User: The target is a cupin type-2 domain-containing protein from Campylobacterales.

Target sequence: MEKIVWQNDVFNGVTIAKLFDGPHSKEIRINLEKGAQMKEHKAPGAIMVQVLSGKVDFSVGNENVILGALDMITLEPNVMHALTALENSIVRLSLSKNDDVSRVFRVLKS

Starting nanobody, numbered sequentially: EVQLVESGGGLVQAGGSLRLSCVASGINSELLEMAWYRQPPGNERDWVATILFDSPTYADSVKGRFTVSRDNAKNTLYLQMNSLEPEDTATYYCWDDIREIWGQGTLVTVSS

Modelled complex:
């Protein structure tokens, strides 16, 4: 059993820390100063992005979704996304490690 | 299939500089968490630097001398090595922490 402390009241641009690297996911804390932006990126696994405090403008393709405290958005693998902080924000990014379909395909090809 | 290929190693005098590159091929997503490791002759592989998104961290032995960066448009990870010392002599490896794959390595030799 491992307790993960997400609280961090320091906001200076975009700061990122991996708080947990488990067998199934990486758990990443992102602190965004108001107005800061995490530029467009994508991940090879499914992700969950939850605003723990504050407010962010979350963009996917040509769509924007405003996420307030406790709101969460989920993305399939390889979907481009970006975040802009509308307030000082603490964001949880959970990156999935397991992809049963991709793992099966990799074994069959080798 | 994903492959990492390092380049930029070679022979350099103490106090000199080198820039290593690690090019990822066969990937369908960005390089999110990448690292450099090095293996001195006859020793174990040691961590050098990690970059998570745009947030670098460094081993104490290289802080202030080495800089890790990446270019997502080229799927390339860089290691700028300045003020090189003989103790920096090693085979340098690129590591993709998300996909858990190693590159083949590039040899850096620093002569006194």
């Amino acid at each position: 059993m491992e307790k993960i402390v997400w609280q961090n009241d320091v906001f200076n641009g975009v700061t990122i820390a991996k708080l947990f690297d488990g067998p199934h996911s990486k758990e990443i804390r992102i602190n965004l100063e108001k107005g800061a932006q995490m530029k467009e990126h994508k991940a090879p696994g499914a992700i969950m992005v939850q605003v723990l405090s504050g407010k962010v403008d979350f963009s996917v393709g040509n769509e924007n979704v405003i996420l307030g405290a406790l709101d969460m958005i989920t993305l399939e693998p390889n979907v481009m996304h970006a975040l802009t902080a509308l307030e000082n924000s603490i964001v949880r990014l959970s990156l999935s490690k397991n992809d049963d379909v991709s793992r099966v395909f990799r074994v069959l090809k080798s | 299939e994903v492959q990492l290929v390092e380049s930029g190693g070679g022979l350099v005098q103490a106090g000199g500089s080198l820039r290593l590159s690690c090019v990822a091929s066969g990937i369908n997503s960005e390089l999110l968490e990448m690292a450099w490791y090095r293996q001195p002759p006859g020793n174990e592989r040691d961590w050098v630097a990690t970059i998570l998104f745009d947030s670098p961290t460094y081993a104490d032995s290289v802080k202030g001398r080495f800089t890790v960066s990446r270019d997502n448009a080229k799927n390339t990870l860089y290691l700028q090595m300045n003020s090189l010392e003989p103790e920096d002599t090693a085979t340098y490896y690129c590591w993709d922490d998300i996909r858990e794959i190693w590159g083949q390595g590039t040899l850096v030799t620093v002569s006194s």

Advisor: All structures and binding outcomes here are computational predictions, and none has been measured.

User: The first trial is F53A/I98L. The binder's F53, in CDR2, packs against target I16, M38 and H41, and its I98, in CDR3, against target K26, P44 and L95. Does this reduce the binder's hold?

Advisor: Yes, the predicted hold is reduced, so the starting design remains the incumbent. No reliable pose emerges. Removing the ring probably leaves a nonpolar patch uncovered, though I98L may contribute.

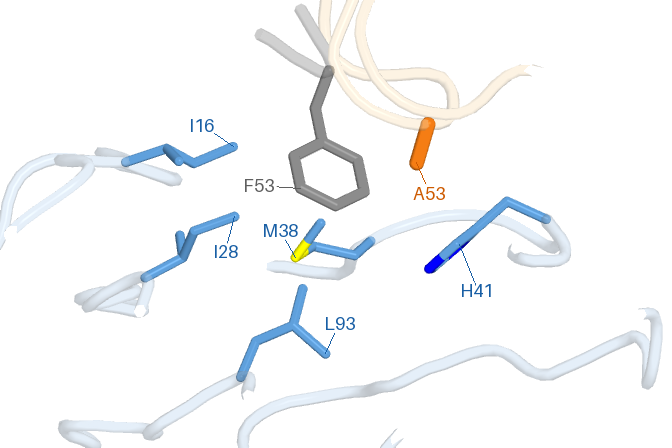
F53A near target I16, M38 and H41, with the old side chain gray, the new one orange and target residues blue. Throughout, dashed lines are the polar contacts of just the one model drawn; the discussion ignores those that don't recur across predictions.

User: The binder's S29, in CDR1, touches target K42 and P44. Its D97, in CDR3, forms salt bridges with target K18 and K26, close to the like-charged D21. What does S29I/D97S do to the strength of the complex?

Advisor: It is predicted to weaken it, and the pose is uncertain. Serine cannot balance the lysines' charge, a plausible but unisolated cause.

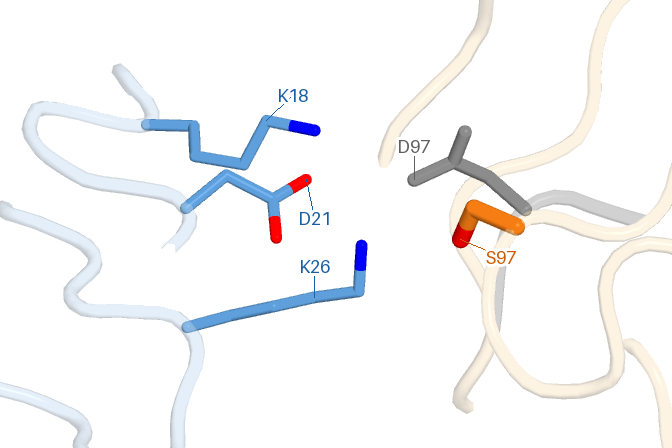
D97S overlaid on the incumbent's pose, with target K18, D21 and K26.

User: Will D97M alone, replacing that lysine-bound aspartate, let the binder engage more strongly?

Advisor: No, less strongly in the prediction, with no dependable pose. Pairing with the target's lysines apparently outweighs any repulsion from its D21.

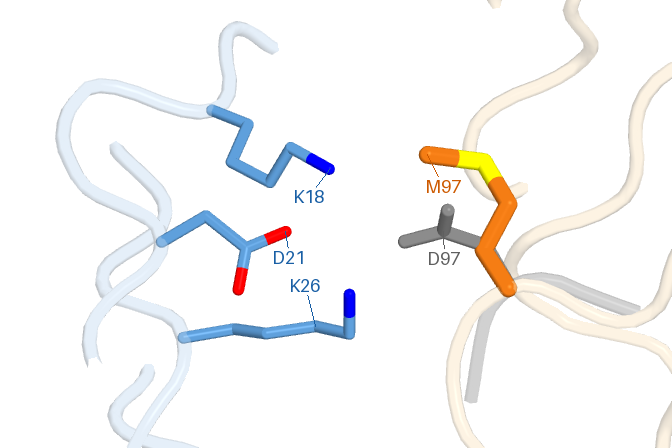
D97M overlaid on the incumbent's pose, with target K18, D21 and K26.

User: In CDR2, F53 covers target I16, M38 and H41, while S55 only grazes I16. How would F53E/S55N change engagement?

Advisor: It weakens predicted engagement and leaves the placement unresolved. A carboxylate probably suits this largely nonpolar patch poorly, although the asparagine's effect is unknown.

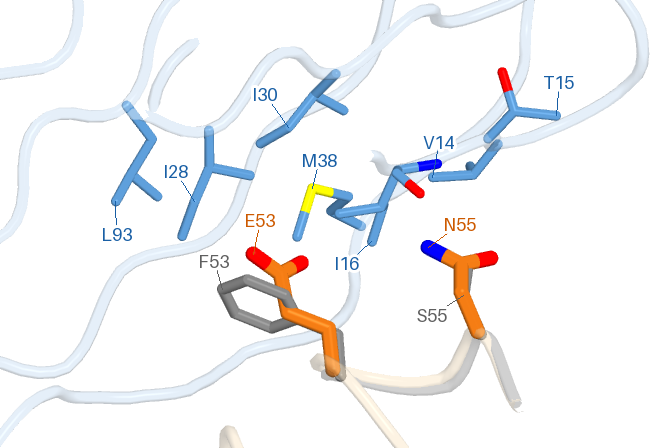
F53E/S55N overlaid on the incumbent's pose, with target V14, I16 and M38.

User: F53H/R99S changes the same ring and a CDR3 arginine that brushes target P44. Does it reduce the hold?

Advisor: Yes, the modelled hold is reduced, without a trustworthy pose. Histidine is aromatic but may be too small and polar here. The loss of R99 could also matter.

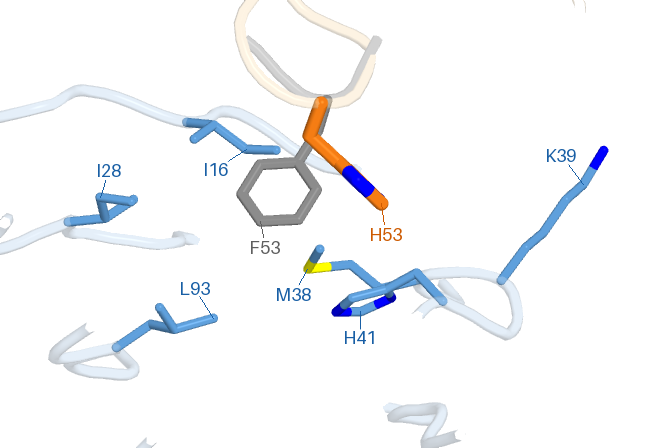
F53H overlaid on the incumbent's pose, with target I16, M38 and H41.

User: The binder's S55 and R99 make only glancing contact, with target I16 and P44 respectively. What does S55I/R99Y do to the complex?

Advisor: It is predicted to strengthen it, and this becomes the incumbent. I55 packs against target V14, I16 and M38, while Y99 finds no lasting partner. The pose shifts: binder F53 reaches target A43, while S29 loses its packing against target P44, E33 against K18, and I98 against K26. Wider nonpolar coverage by I55 is the likely benefit, though neither change is tested alone.

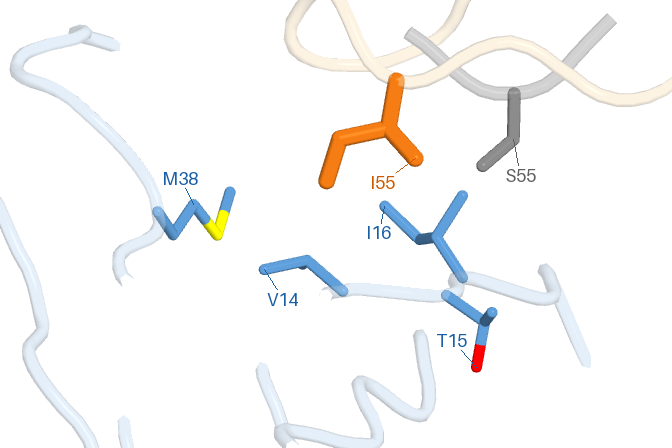
S55I with target V14, I16 and M38.

User: The binder's I27, in CDR1, has no regular target contact, and L52, in CDR2, rests on target I16 and I28. Will I27Q/L52W let it engage more strongly?

Advisor: No, far less strongly by prediction, and no pose is convincing. Tryptophan may be too bulky for leucine's place, or Q27 may disturb its loop.

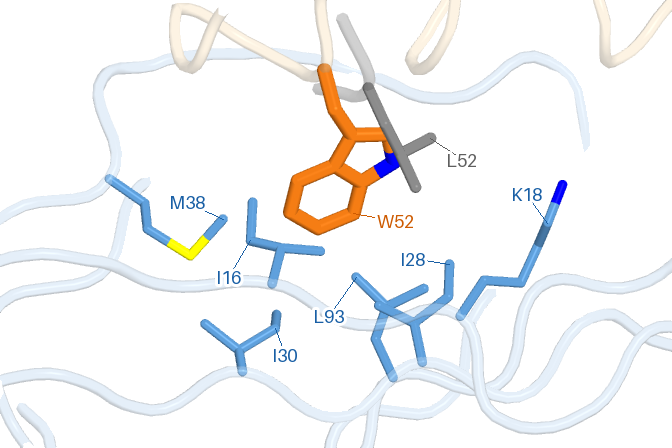
L52W with target I16, K18 and I28.

User: The binder's F53 now contacts target I16, M38, H41, A43 and L93, and T57, also in CDR2, skims I16. How would F53V/T57V change engagement?

Advisor: It greatly weakens computed engagement, leaving no reliable pose. Valine is nonpolar but probably too short to span that pocket, and T57V may add to the loss.

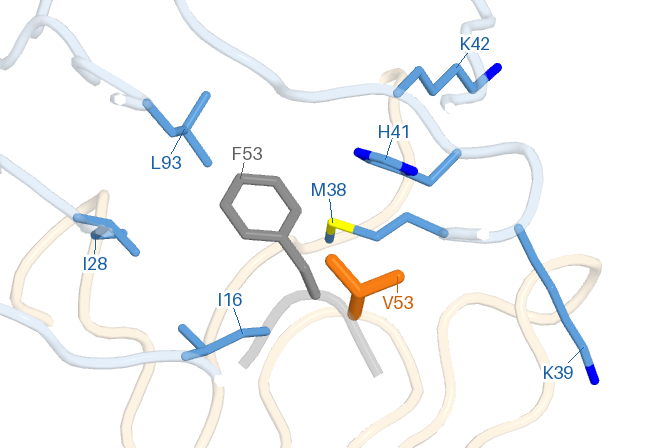
F53V with target I16, M38, H41 and L93.

User: In the incumbent's CDR1, N28 has no stable contact and E33 forms a salt bridge with target K18. Does N28D/E33M reduce the hold?

Advisor: Yes, the expected hold is reduced. D28 remains unengaged and M33 just reaches target I28. The pose moves, so binder L32 meets target L95, D97 makes a backbone hydrogen bond with target K26, and E100 approaches the like-charged target D21. Binder F53 and I55 both lose target I16, and F53 also loses A43. The salt bridge may help keep CDR2 seated.

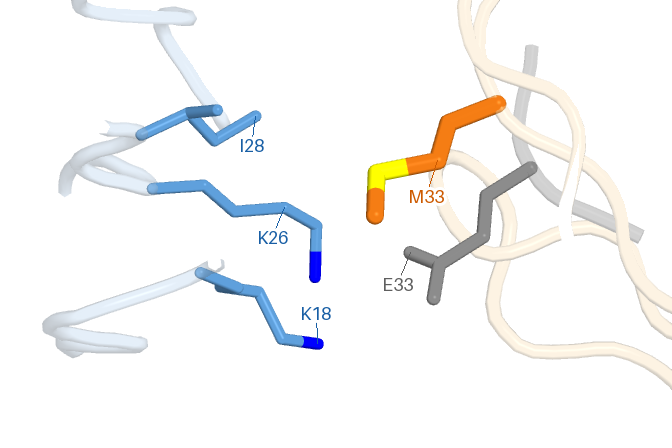
E33M with target K18, K26 and I28.

User: N28L/L32N changes that unengaged asparagine and a CDR1 leucine lying against target P44. What does it do to the complex?

Advisor: It is predicted to weaken it greatly, with the pose in doubt. A polar amide probably packs poorly against the proline, though L28 could share responsibility.

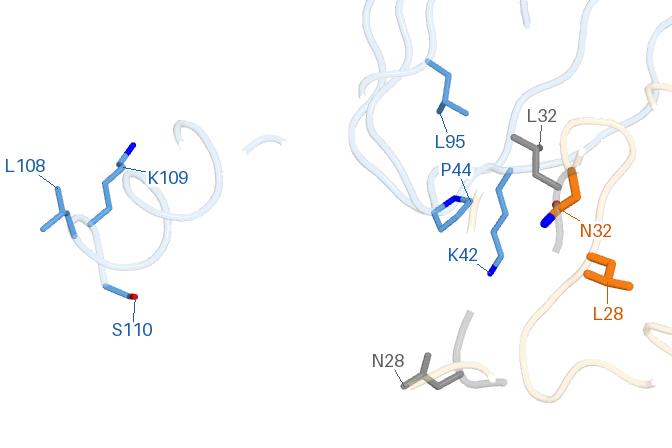
N28L/L32N with target K42, P44 and L95.

User: The binder's T57 skims target I16, and its I98 leans on target P44. Will T57W/I98L let it engage more strongly?

Advisor: No, much less strongly in the model, with no settled pose. Tryptophan might disturb CDR2, but the contacts do not show which change is responsible.

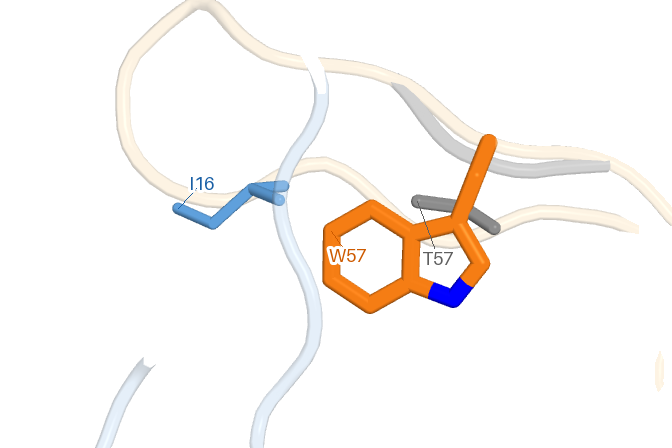
T57W overlaid on the incumbent's pose, with target I16.

User: The binder's S29 no longer has a consistent contact, and L32 rests on target P44. How would S29N/L32F change engagement?

Advisor: It strengthens predicted engagement, making this the incumbent. N29 stays unengaged, while F32 spreads over target A43, P44 and L95. The larger ring probably covers this nonpolar surface better, although its effect is not isolated.

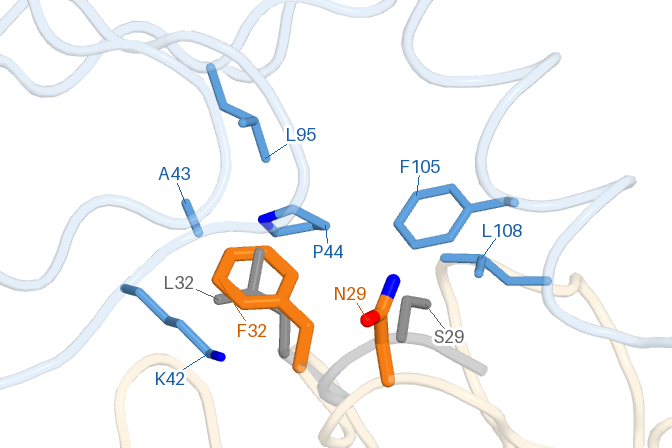
S29N/L32F with target A43, P44 and L95.

User: N29I/F53I changes that free asparagine and the ring in the target's M38 pocket. Does it reduce the hold?

Advisor: Yes, the predicted hold is sharply reduced, and no credible pose appears. A branched side chain may fill the pocket less well than a flat ring, though I29 may also cost something.

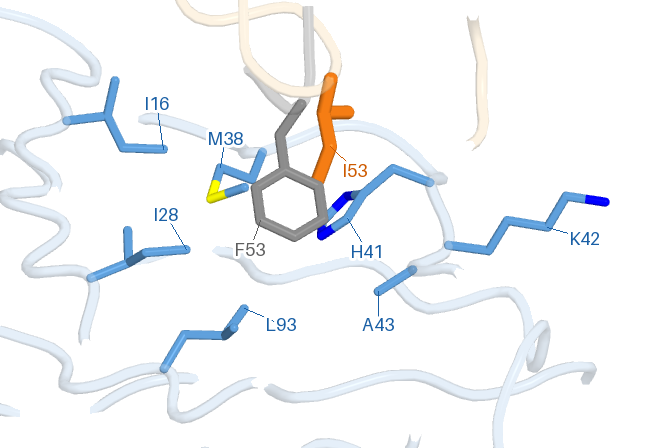
F53I overlaid on the incumbent's pose, with target M38, H41 and L93.

User: The binder's N28 now brushes target K109 and S110, and F53 still occupies its pocket. What does N28H/F53G do to the complex?

Advisor: It is computed to weaken it greatly, and the placement is unclear. Glycine would empty the pocket and could loosen the loop, while the histidine's share is unknown.

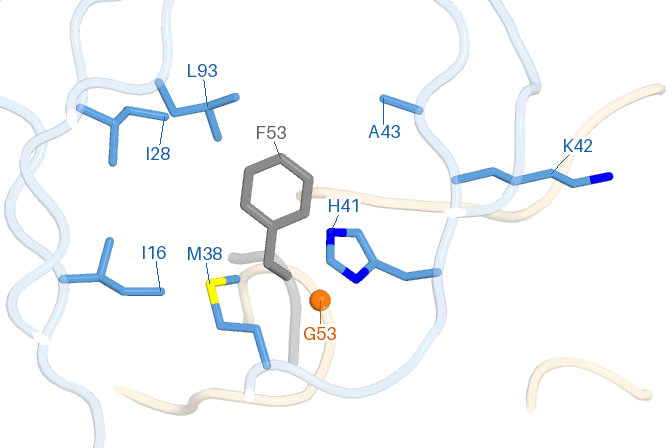
F53G with target I16, M38, H41 and L93.

User: The binder's L52 lies on target I16 and I28, beside the F53 pocket. Will L52P/F53V let it engage more strongly?

Advisor: No, far less strongly by prediction, with no dependable pose. Both changes remove nonpolar bulk, and proline may also distort the CDR2 backbone.

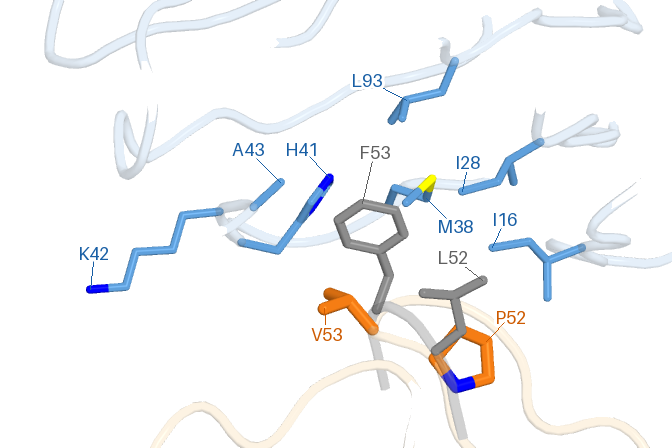
L52P/F53V overlaid on the incumbent's pose, with target I16, I28 and M38.

User: In CDR1, E30 packs against target K42 and forms a salt bridge with it, while F32 covers target A43, P44 and L95. How would E30I/F32L change engagement?

Advisor: It weakens modelled engagement. I30 still touches the lysine but cannot pair with its charge, and L32 keeps only the proline. Either loss could explain the result.

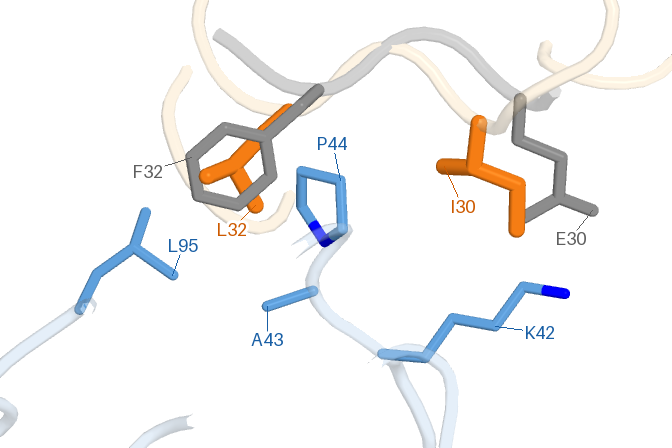
E30I/F32L with target K42, A43, P44 and L95.

User: The binder's T57 has only its light contact with target I16. Does T57G reduce the hold?

Advisor: Yes, the predicted hold is greatly reduced, and the pose becomes unreliable. So small a contact does not explain this. Threonine may support the shape of CDR2, which would also fit the losses in the variants carrying valine or tryptophan here.

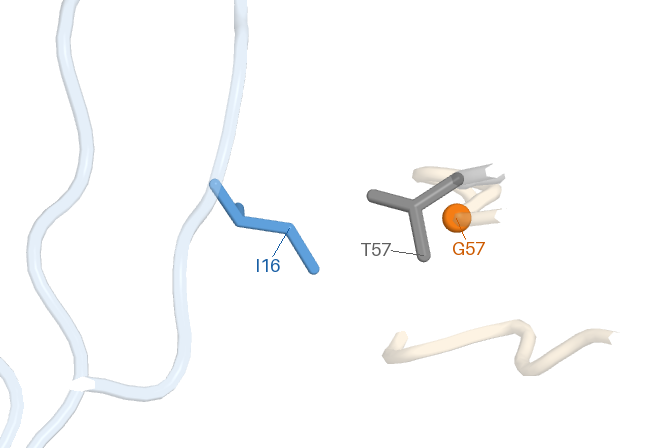
T57G with target I16.

User: The binder's I98 now packs against target P44 and F105. What does I98E do to the complex?

Advisor: It is predicted to strengthen it greatly, giving a new incumbent. E98 trades that packing for a salt bridge with target K26. This change stands alone, so the gain belongs to it, probably because the lysine-bearing surface suits an acid better than either isoleucine or leucine.

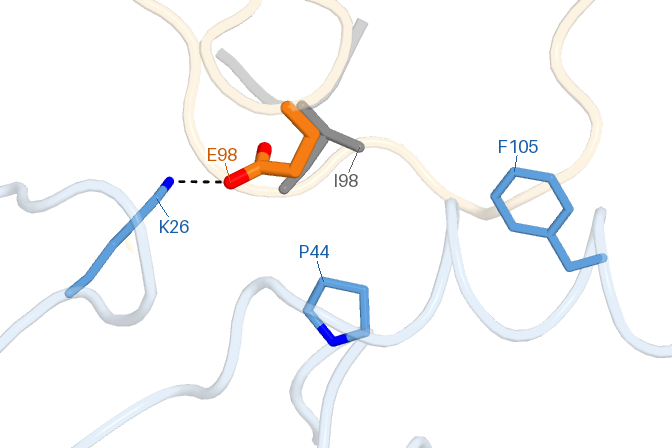
I98E with target K26, P44 and F105.

User: The binder's F32 covers target A43, P44 and L95, and its F53 contacts target I16, M38, H41, A43 and L93. Will F32M/F53Y let it engage more strongly?

Advisor: No, far less strongly in the prediction. The pose shifts, and M32 keeps target P44 and L95 but loses A43. Y53 packs against target M38, H41, H81 and L93, making a backbone hydrogen bond with H41 and a hydrogen bond with H81, yet leaves I16 and A43. The new bonds apparently fail to repay the lost packing, though the changes cannot be separated.

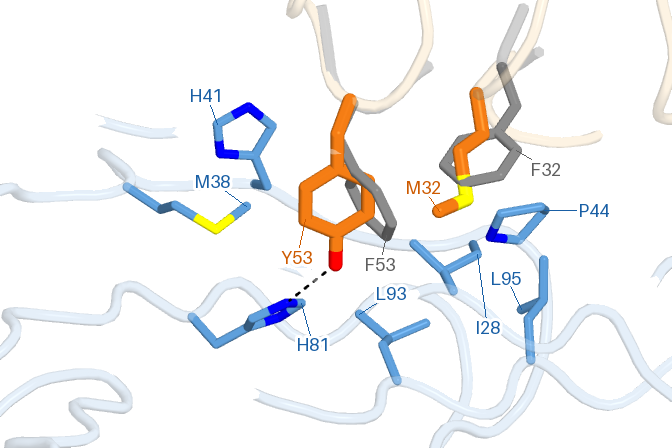
F32M/F53Y with target M38, H41, P44, H81 and L95.

User: Which design is best overall?

Advisor: The incumbent, carrying S29N/L32F/S55I/I98E/R99Y. It is predicted to bind far better than the starting design, with a confidently modelled interface.

Final sequence: EVQLVESGGGLVQAGGSLRLSCVASGINNELFEMAWYRQPPGNERDWVATILFDIPTYADSVKGRFTVSRDNAKNTLYLQMNSLEPEDTATYYCWDDEYEIWGQGTLVTVSS

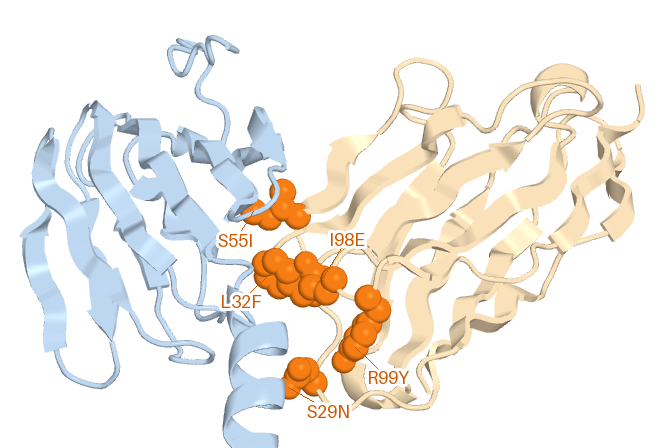
The whole final complex, with the target pale blue, the binder pale orange and side chains that differ from the start as orange spheres.

User: What does this target want from a binder?

Advisor: The predictions favor nonpolar packing alongside acids that meet the target's lysines. In CDR2, they favor F53 in the pocket formed by target I16, M38, H41, A43 and L93, flanked by L52 on target I16 and I28, and I55 on target I16 and M38. In CDR1, they favor the broad ring of F32 over target A43, P44 and L95.

For charge, they favor binder E33 and D97 against target K18 and K26, despite the nearby D21, with E98 also pairing with K26 and E30 with target K42. Single changes support D97 and E98 most directly, along with keeping T57. Binder N29 and Y99 arrive with other changes and have no demonstrated role.

The predictions disfavor removing those acids, putting tryptophan or proline at binder position 52, using a smaller or polar side chain at 32, and replacing T57. Every variant that replaces F53 also fares worse, even with tyrosine, although each carries a second change.